# Side-chain changes in a nanobody against a YlbF family regulator

The target is a bacterial YlbF family regulator: MNTDSVTLSPQLLAATEALAANLHQSEPFVLYRQAHDLLEADAQAQALRRQLSEAQAEVRMRQARGEVTQGDMDHLRTLHRVVQANRVILDYARTQQFAVDYLREVNREISELLGVDFASLARRPGCC

The starting nanobody, numbered sequentially along its chain: EVQLVESGGGLVQPGGSLRLSCAASGFTVDFDKDSWVRQAPGKGLEWVSYINLDGSTINYADSVKGRFTISRDNSKNTLYLQMNSLRAEDTASYYCAREYLALSWLEVWGQGTLVTVSS

Structure prediction before any mutation:
Amino acid sequence: MNTDSVTLSPQLLAATEALAANLHQSEPFVLYRQAHDLLEADAQAQALRRQLSEAQAEVRMRQARGEVTQGDMDHLRTLHRVVQANRVILDYARTQQFAVDYLREVNREISELLGVDFASLARRPGCC
Amino acid sequence: EVQLVESGGGLVQPGGSLRLSCAASGFTVDFDKDSWVRQAPGKGLEWVSYINLDGSTINYADSVKGRFTISRDNSKNTLYLQMNSLRAEDTASYYCAREYLALSWLEVWGQGTLVTVSS
């Protein structure tokens, strides 16, 4: 079957799959997945996450109307402090950062081998 | 716990300059989308400026273009706002808001720093 899209050779695809498997089994990713699973299973943490998301959305809505008060900002700050004090959320944040740092090291190694900034070249233009 | 602390506010005459800083403390995290937001007495929040992680995207509100400069120093985990040619209408509490790189739903706001521009 002939296609117009870019496809990976079987050898490159296999190498990519091996890299992903090794990343998946690495300590940073194991810890991150464990923290993620604990977060998803913790009803209190999920309730706090929803409360923060709703409060942020409400402030944005009031901002569009010019109605945000100092009290609204103090409430957001208090809620954010409560969210950051939650151990399940904090552990998820810490382990996610650890996985991000690990991915940066992988990118540095690949980039050194390729002689180009690998992640930067692969990123879509204008993407956040 | 990650905390943001603004500093550099105060009383200044029209035409003057101030430099606001937003220092992060607590465990080491990266921030991606950083903003300065201000609230004048009796008014709503006004977005002032934005900068992303590597500084490749920077935006300003029309009311401050050419007078304010946002910057960040990732080695110090600090966000800055250089404010020049200050006007009375710049009087406000200035807040930094920084979005956690790895958790985009987790946005941290500082306590704010008051800037008063008065002759």

All structures and binding effects here are computed predictions, not measurements.

## Mutant 1: A102Y

Problem. Our first reference, the starting nanobody, has no reliable pose, so A102 in its CDR3 has no assignable contacts. Does A102Y help or hurt predicted binding?

Solution. It helps greatly. Y102 rests against target V100 and hydrogen-bonds to target R104, so its ring and hydroxyl probably supply an anchor that alanine cannot. This mutant becomes the reference.

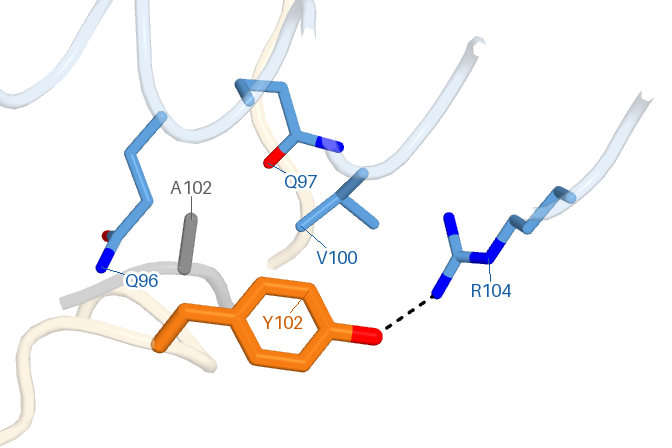
A102Y, with the old side chain gray, the new one orange, and target Q96, Q97, V100 and R104 blue. In every panel, a dashed line is a polar contact in that particular model; some don't hold up in repeat predictions, and the text doesn't count them.

## Mutant 2: L106I

Problem. L106 in CDR3 lies against target I89. May I ask, does L106I reduce the predicted hold?

Solution. Yes, it does. Isoleucine touches target V83 as well as I89, and neighbouring residues gain contacts, but binder E107 loses its hydrogen bond to target Q56. Branching close to the backbone may unsettle the loop.

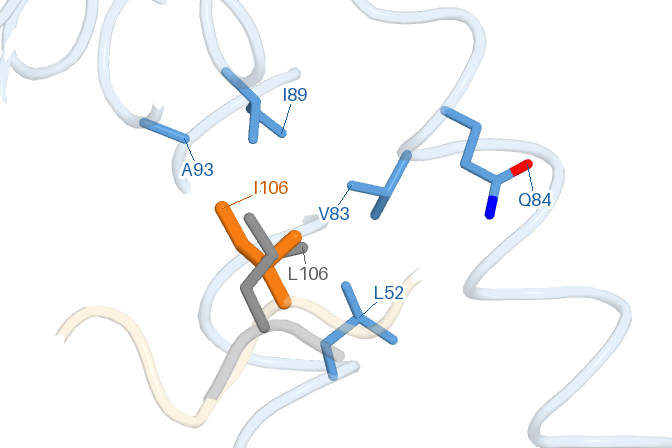
L106I beside target L52, V83, Q84, I89 and A93.

## Mutant 3: W105Y

Problem. W105 in CDR3 contacts target R49, S53 and I89. Claim: W105Y and the reference are predicted to bind about equally. True or false?

Solution. False; the mutant is predicted to bind worse. Tyrosine keeps target R49 and gains L52 but gives up S53 and I89, while binder F27 leaves target Q97. The smaller ring probably fills this site less well.

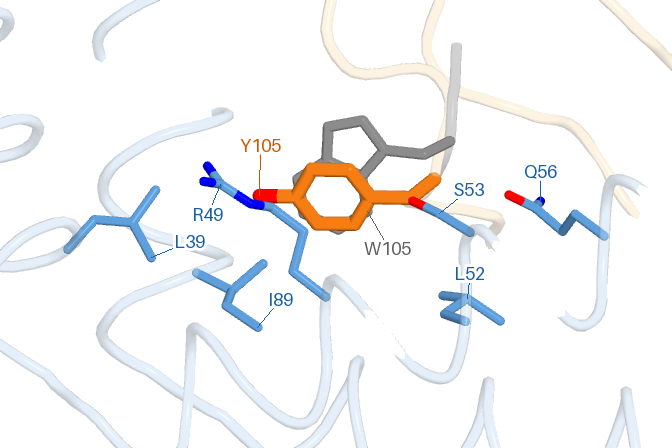
W105Y among target L39, R49, L52, S53, Q56 and I89.

## Mutant 4: S104R

Problem. S104 in CDR3 only grazes target Q56. With S104R, would the modelled hold be firmer?

Solution. No, less firm. Arginine also just brushes Q56, binder E107 loses its hydrogen bond to that residue, and binder K33 now sits near target R60. Those adjacent positive charges may add a penalty.

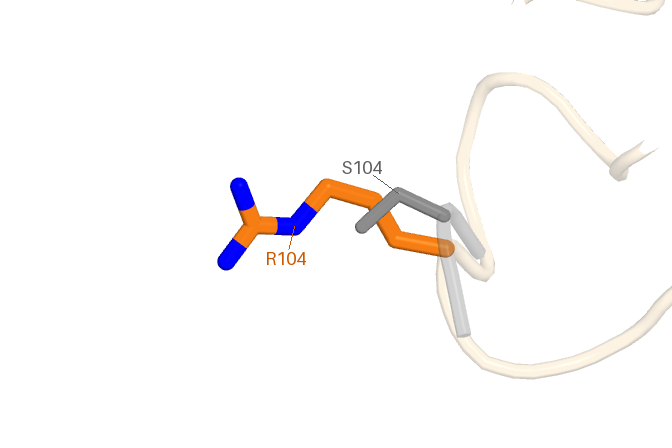
S104R, with no target residue near enough to draw.

## Mutant 5: Y102G

Problem. Binder Y102 engages target V100 and R104. Does Y102G impair predicted binding?

Solution. Yes, it is impaired. Glycine merely skims target Q96, and the pose shifts, forming some contacts elsewhere but losing others at target Q56, R77 and Q97. This supports the idea of tyrosine as an anchor.

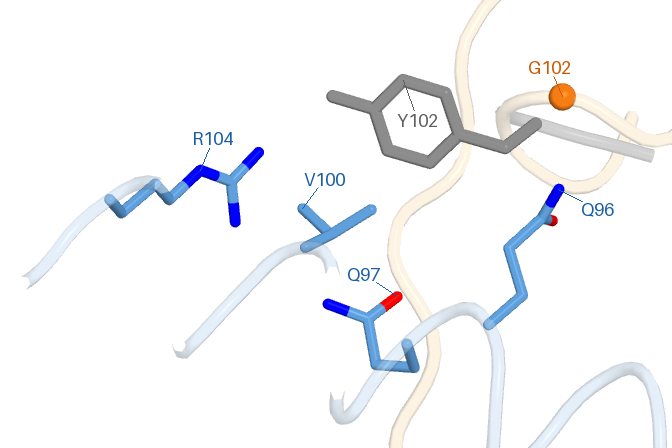
Y102G beside target Q96, Q97, V100 and R104.

## Mutant 6: W105F

Problem. Return to binder W105, against target R49, S53 and I89. Does W105F help or hurt predicted binding?

Solution. It hurts. Phenylalanine contacts target R49, L52 and I89 and makes a backbone hydrogen bond to Q56. However, contact with S53 disappears, as do the links from binder F27 to target Q97 and binder E107 to Q56. A single ring, with or without a hydroxyl, seems a poor substitute for tryptophan.

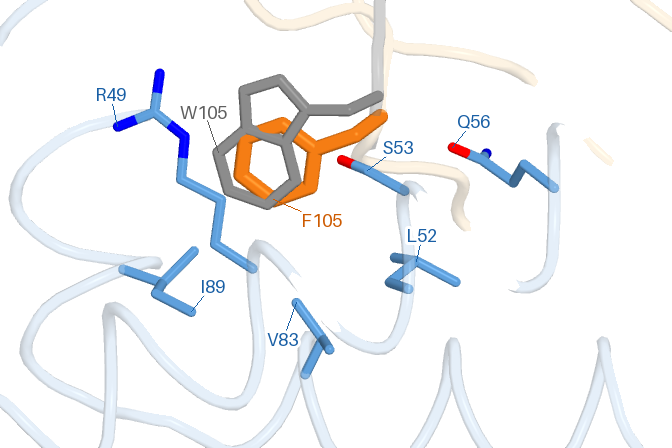
W105F among target R49, L52, S53, Q56, V83 and I89.

## Mutant 7: L106K

Problem. Binder L106 touches target I89. Would you say L106K reduces the predicted hold?

Solution. Yes, severely. No dependable pose remains, probably because burying a charge against this hydrophobic patch is costly.

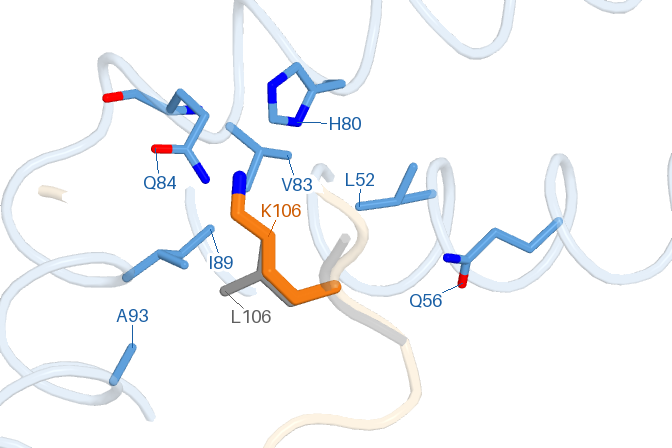
L106K laid onto the reference pose, with target L52, Q56, H80, V83, Q84, I89 and A93.

## Mutant 8: Y100N/L103Y

Problem. In CDR3, Y100 touches target A93, and L103 touches target Y92, A93 and Q96. Claim: Y100N/L103Y leaves predicted binding about equal. True or false?

Solution. False; predicted binding is far worse. The nanobody cannot be placed with confidence. Losing one ring or crowding in another could be responsible, but this pair cannot separate the two.

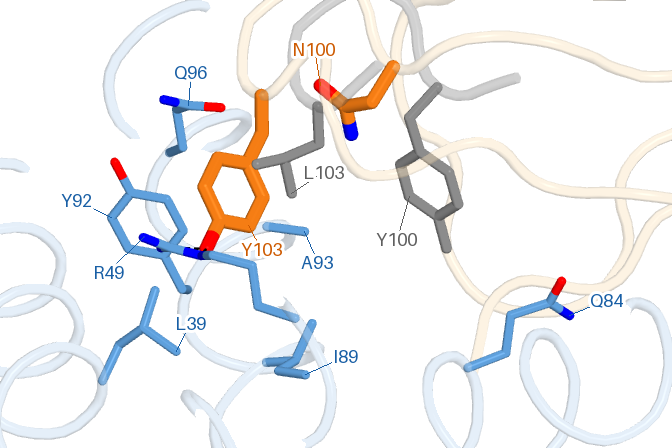
Y100N/L103Y with target L39, R49, Q84, I89, Y92, A93 and Q96.

## Mutant 9: D30T

Problem. D30 in CDR1 hydrogen-bonds to target Q97 through backbone and side chain, forms a salt bridge with target R104, and lies near the like-charged target D101. Would D30T give a firmer modelled hold?

Solution. No, a far weaker one, with no trustworthy pose. Neutral threonine cannot form the salt bridge, on which this reference may depend.

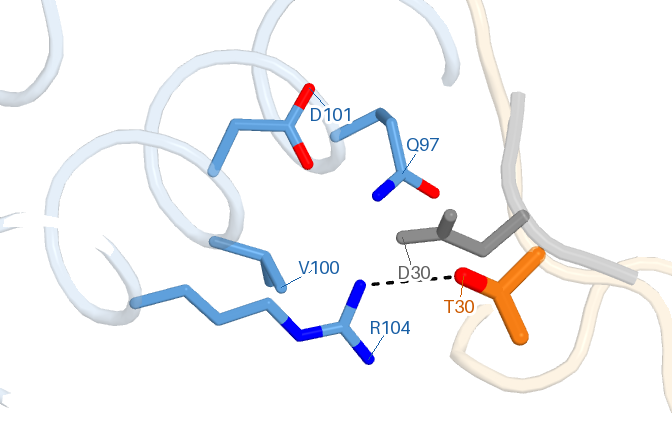
D30T beside target Q97, V100, D101 and R104.

## Mutant 10: Y100S/L101G

Problem. Binder Y100 rests on target A93, while its CDR3 neighbour L101 has no consistent target contact. Does Y100S/L101G impair predicted binding?

Solution. Yes, greatly, and the pose becomes uncertain. Serine removes an aromatic surface and glycine may loosen the loop, though neither change is tested alone.

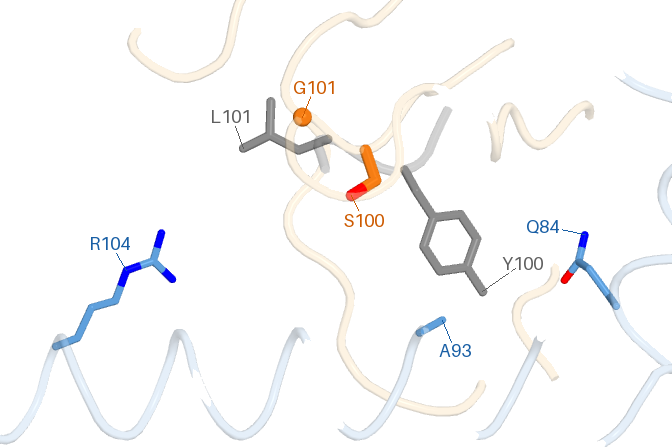
Y100S/L101G with target Q84, A93 and R104.

## Mutant 11: K33Y/E107V

Problem. K33 in CDR1 has no lasting target contact. E107 in CDR3 hydrogen-bonds to target Q56 and, through its backbone, to target H80. Does K33Y/E107V help or hurt predicted binding?

Solution. It helps, and both changes enter the reference. Y33 lies against target R60, and V107 against H80. Binder F27, L45 and Y50 gain contacts, while W109 loses one. Replacing a positive charge near R60 with a ring may be favorable, as may nonpolar packing at H80, but the credit cannot be divided.

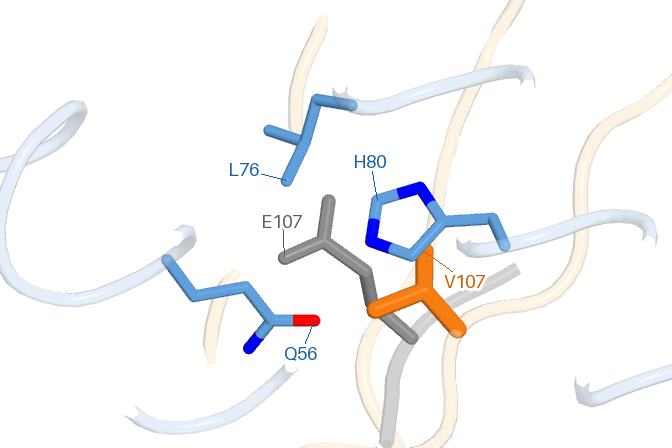
E107V beside target Q56, L76 and H80.

## Mutant 12: V108F

Problem. V108 in CDR3 contacts target Q84. May I ask whether V108F reduces the predicted hold?

Solution. No, the predicted hold becomes firmer. Phenylalanine keeps Q84 and reaches target L90, and binder Y100 gains a hydrogen bond to the backbone of target A93. The ring probably covers hydrophobic surface beyond valine's reach. This mutant is the new reference.

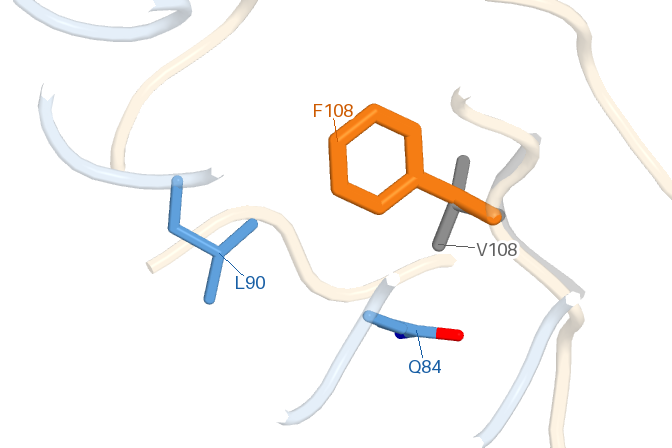
V108F beside target Q84 and L90.

## Mutant 13: L103Y

Problem. Binder L103 now touches only target Y92. Claim: L103Y and the reference are predicted to bind about equally. True or false?

Solution. False; predicted binding is worse. Tyrosine keeps Y92 and adds target I89, but binder W105 loses target V83. The extra bulk may nudge the tryptophan out of place.

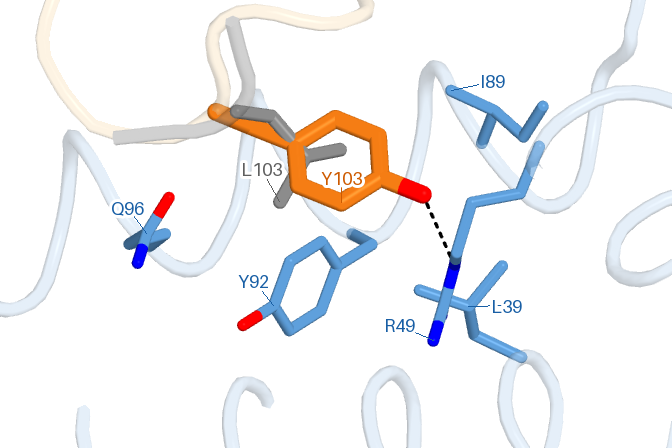
L103Y among target L39, R49, I89, Y92 and Q96.

## Mutant 14: D30T

Problem. In the current reference, binder D30 packs against and hydrogen-bonds to target Q97, and forms a salt bridge with target R104. Would D30T make the modelled hold firmer here?

Solution. No, about as firm as before, so D30 stays. Threonine preserves both hydrogen bonds but loses the salt bridge. Compare mutant 9, where the same change is very costly: the contacts gained since then probably make that bridge dispensable.

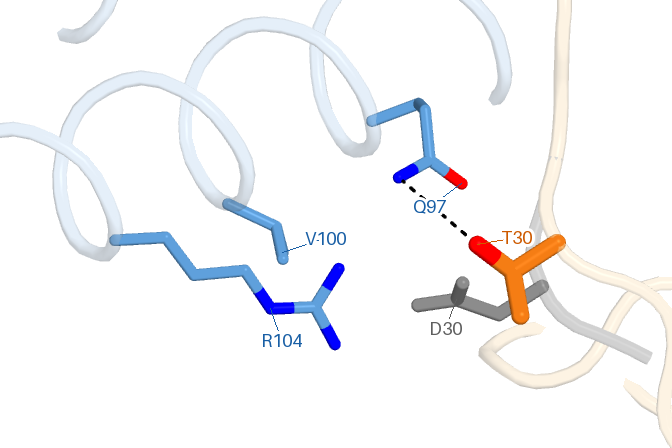
D30T beside target Q97, V100 and R104.

## Mutant 15: L106A

Problem. Binder L106 now contacts target V83 and I89. Does L106A impair predicted binding?

Solution. No, it is left about intact, and the reference stands. Alanine scarcely reaches V83. This position may tolerate lost bulk better than a charge or an awkward shape, although isoleucine and lysine are tested in an earlier reference.

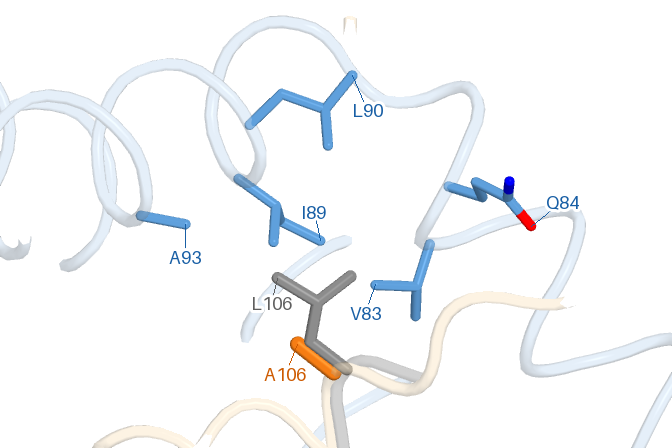
L106A among target V83, Q84, I89, L90 and A93.

## Mutant 16: V29Y

Problem. V29 in CDR1 touches target Q97. Does V29Y help or hurt predicted binding?

Solution. It helps, and the change is kept. Tyrosine spans target A93, R94 and Q97. Binder Y100 also gains contact with Q97, though binder L106 leaves target I89. The broad ring probably covers more of the helix face.

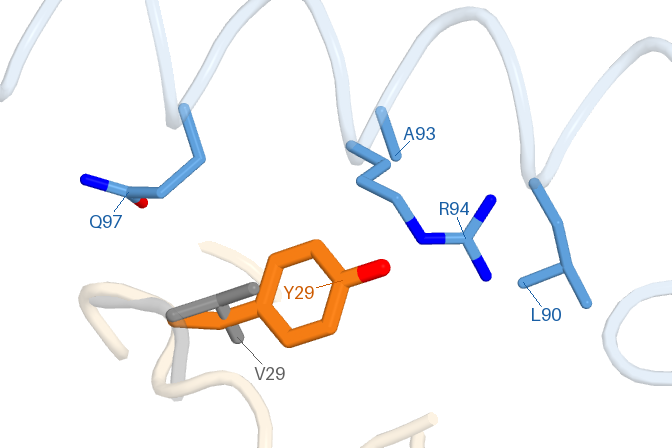
V29Y beside target L90, A93, R94 and Q97.

## The resulting design

The best design overall carries V29Y/K33Y/A102Y/E107V/V108F. It has a confidently modelled interface and is predicted to bind far better than the start.

Its sequence: EVQLVESGGGLVQPGGSLRLSCAASGFTYDFDYDSWVRQAPGKGLEWVSYINLDGSTINYADSVKGRFTISRDNSKNTLYLQMNSLRAEDTASYYCAREYLYLSWLVFWGQGTLVTVSS

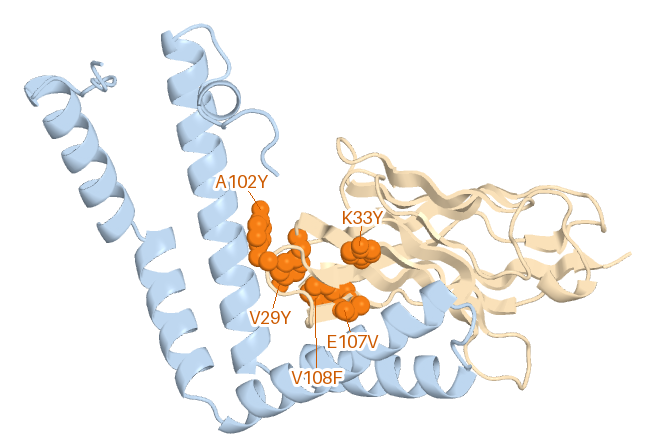
The final complex, with the target pale blue, the binder pale orange, and side chains that differ from the start as orange spheres.

## What does this target want from a binder?

The predictions favor aromatic side chains laid against the target's helices. In CDR3, that means Y102 at target V100 and R104, W105 among target L48, R49, L52, V83 and I89, and F108 at target Q84 and L90. In CDR1, it means Y29 across target A93, R94 and Q97. Binder Y33 at target R60, V107 at target H80 and Y100 at target A93 also look useful, though they are tested only in paired changes.

Binder D30 and E99 add salt bridges to target R104 and R60, respectively. Framework residues V37, L45, W47 and W109, never varied, cover the target surface around M73 and R77.

The predictions disfavor glycine at binder position 102, tyrosine at 103, arginine at 104, smaller rings at 105, and lysine or isoleucine at 106. They favor keeping the D30 salt bridge unless the rest of the interface can compensate for its loss.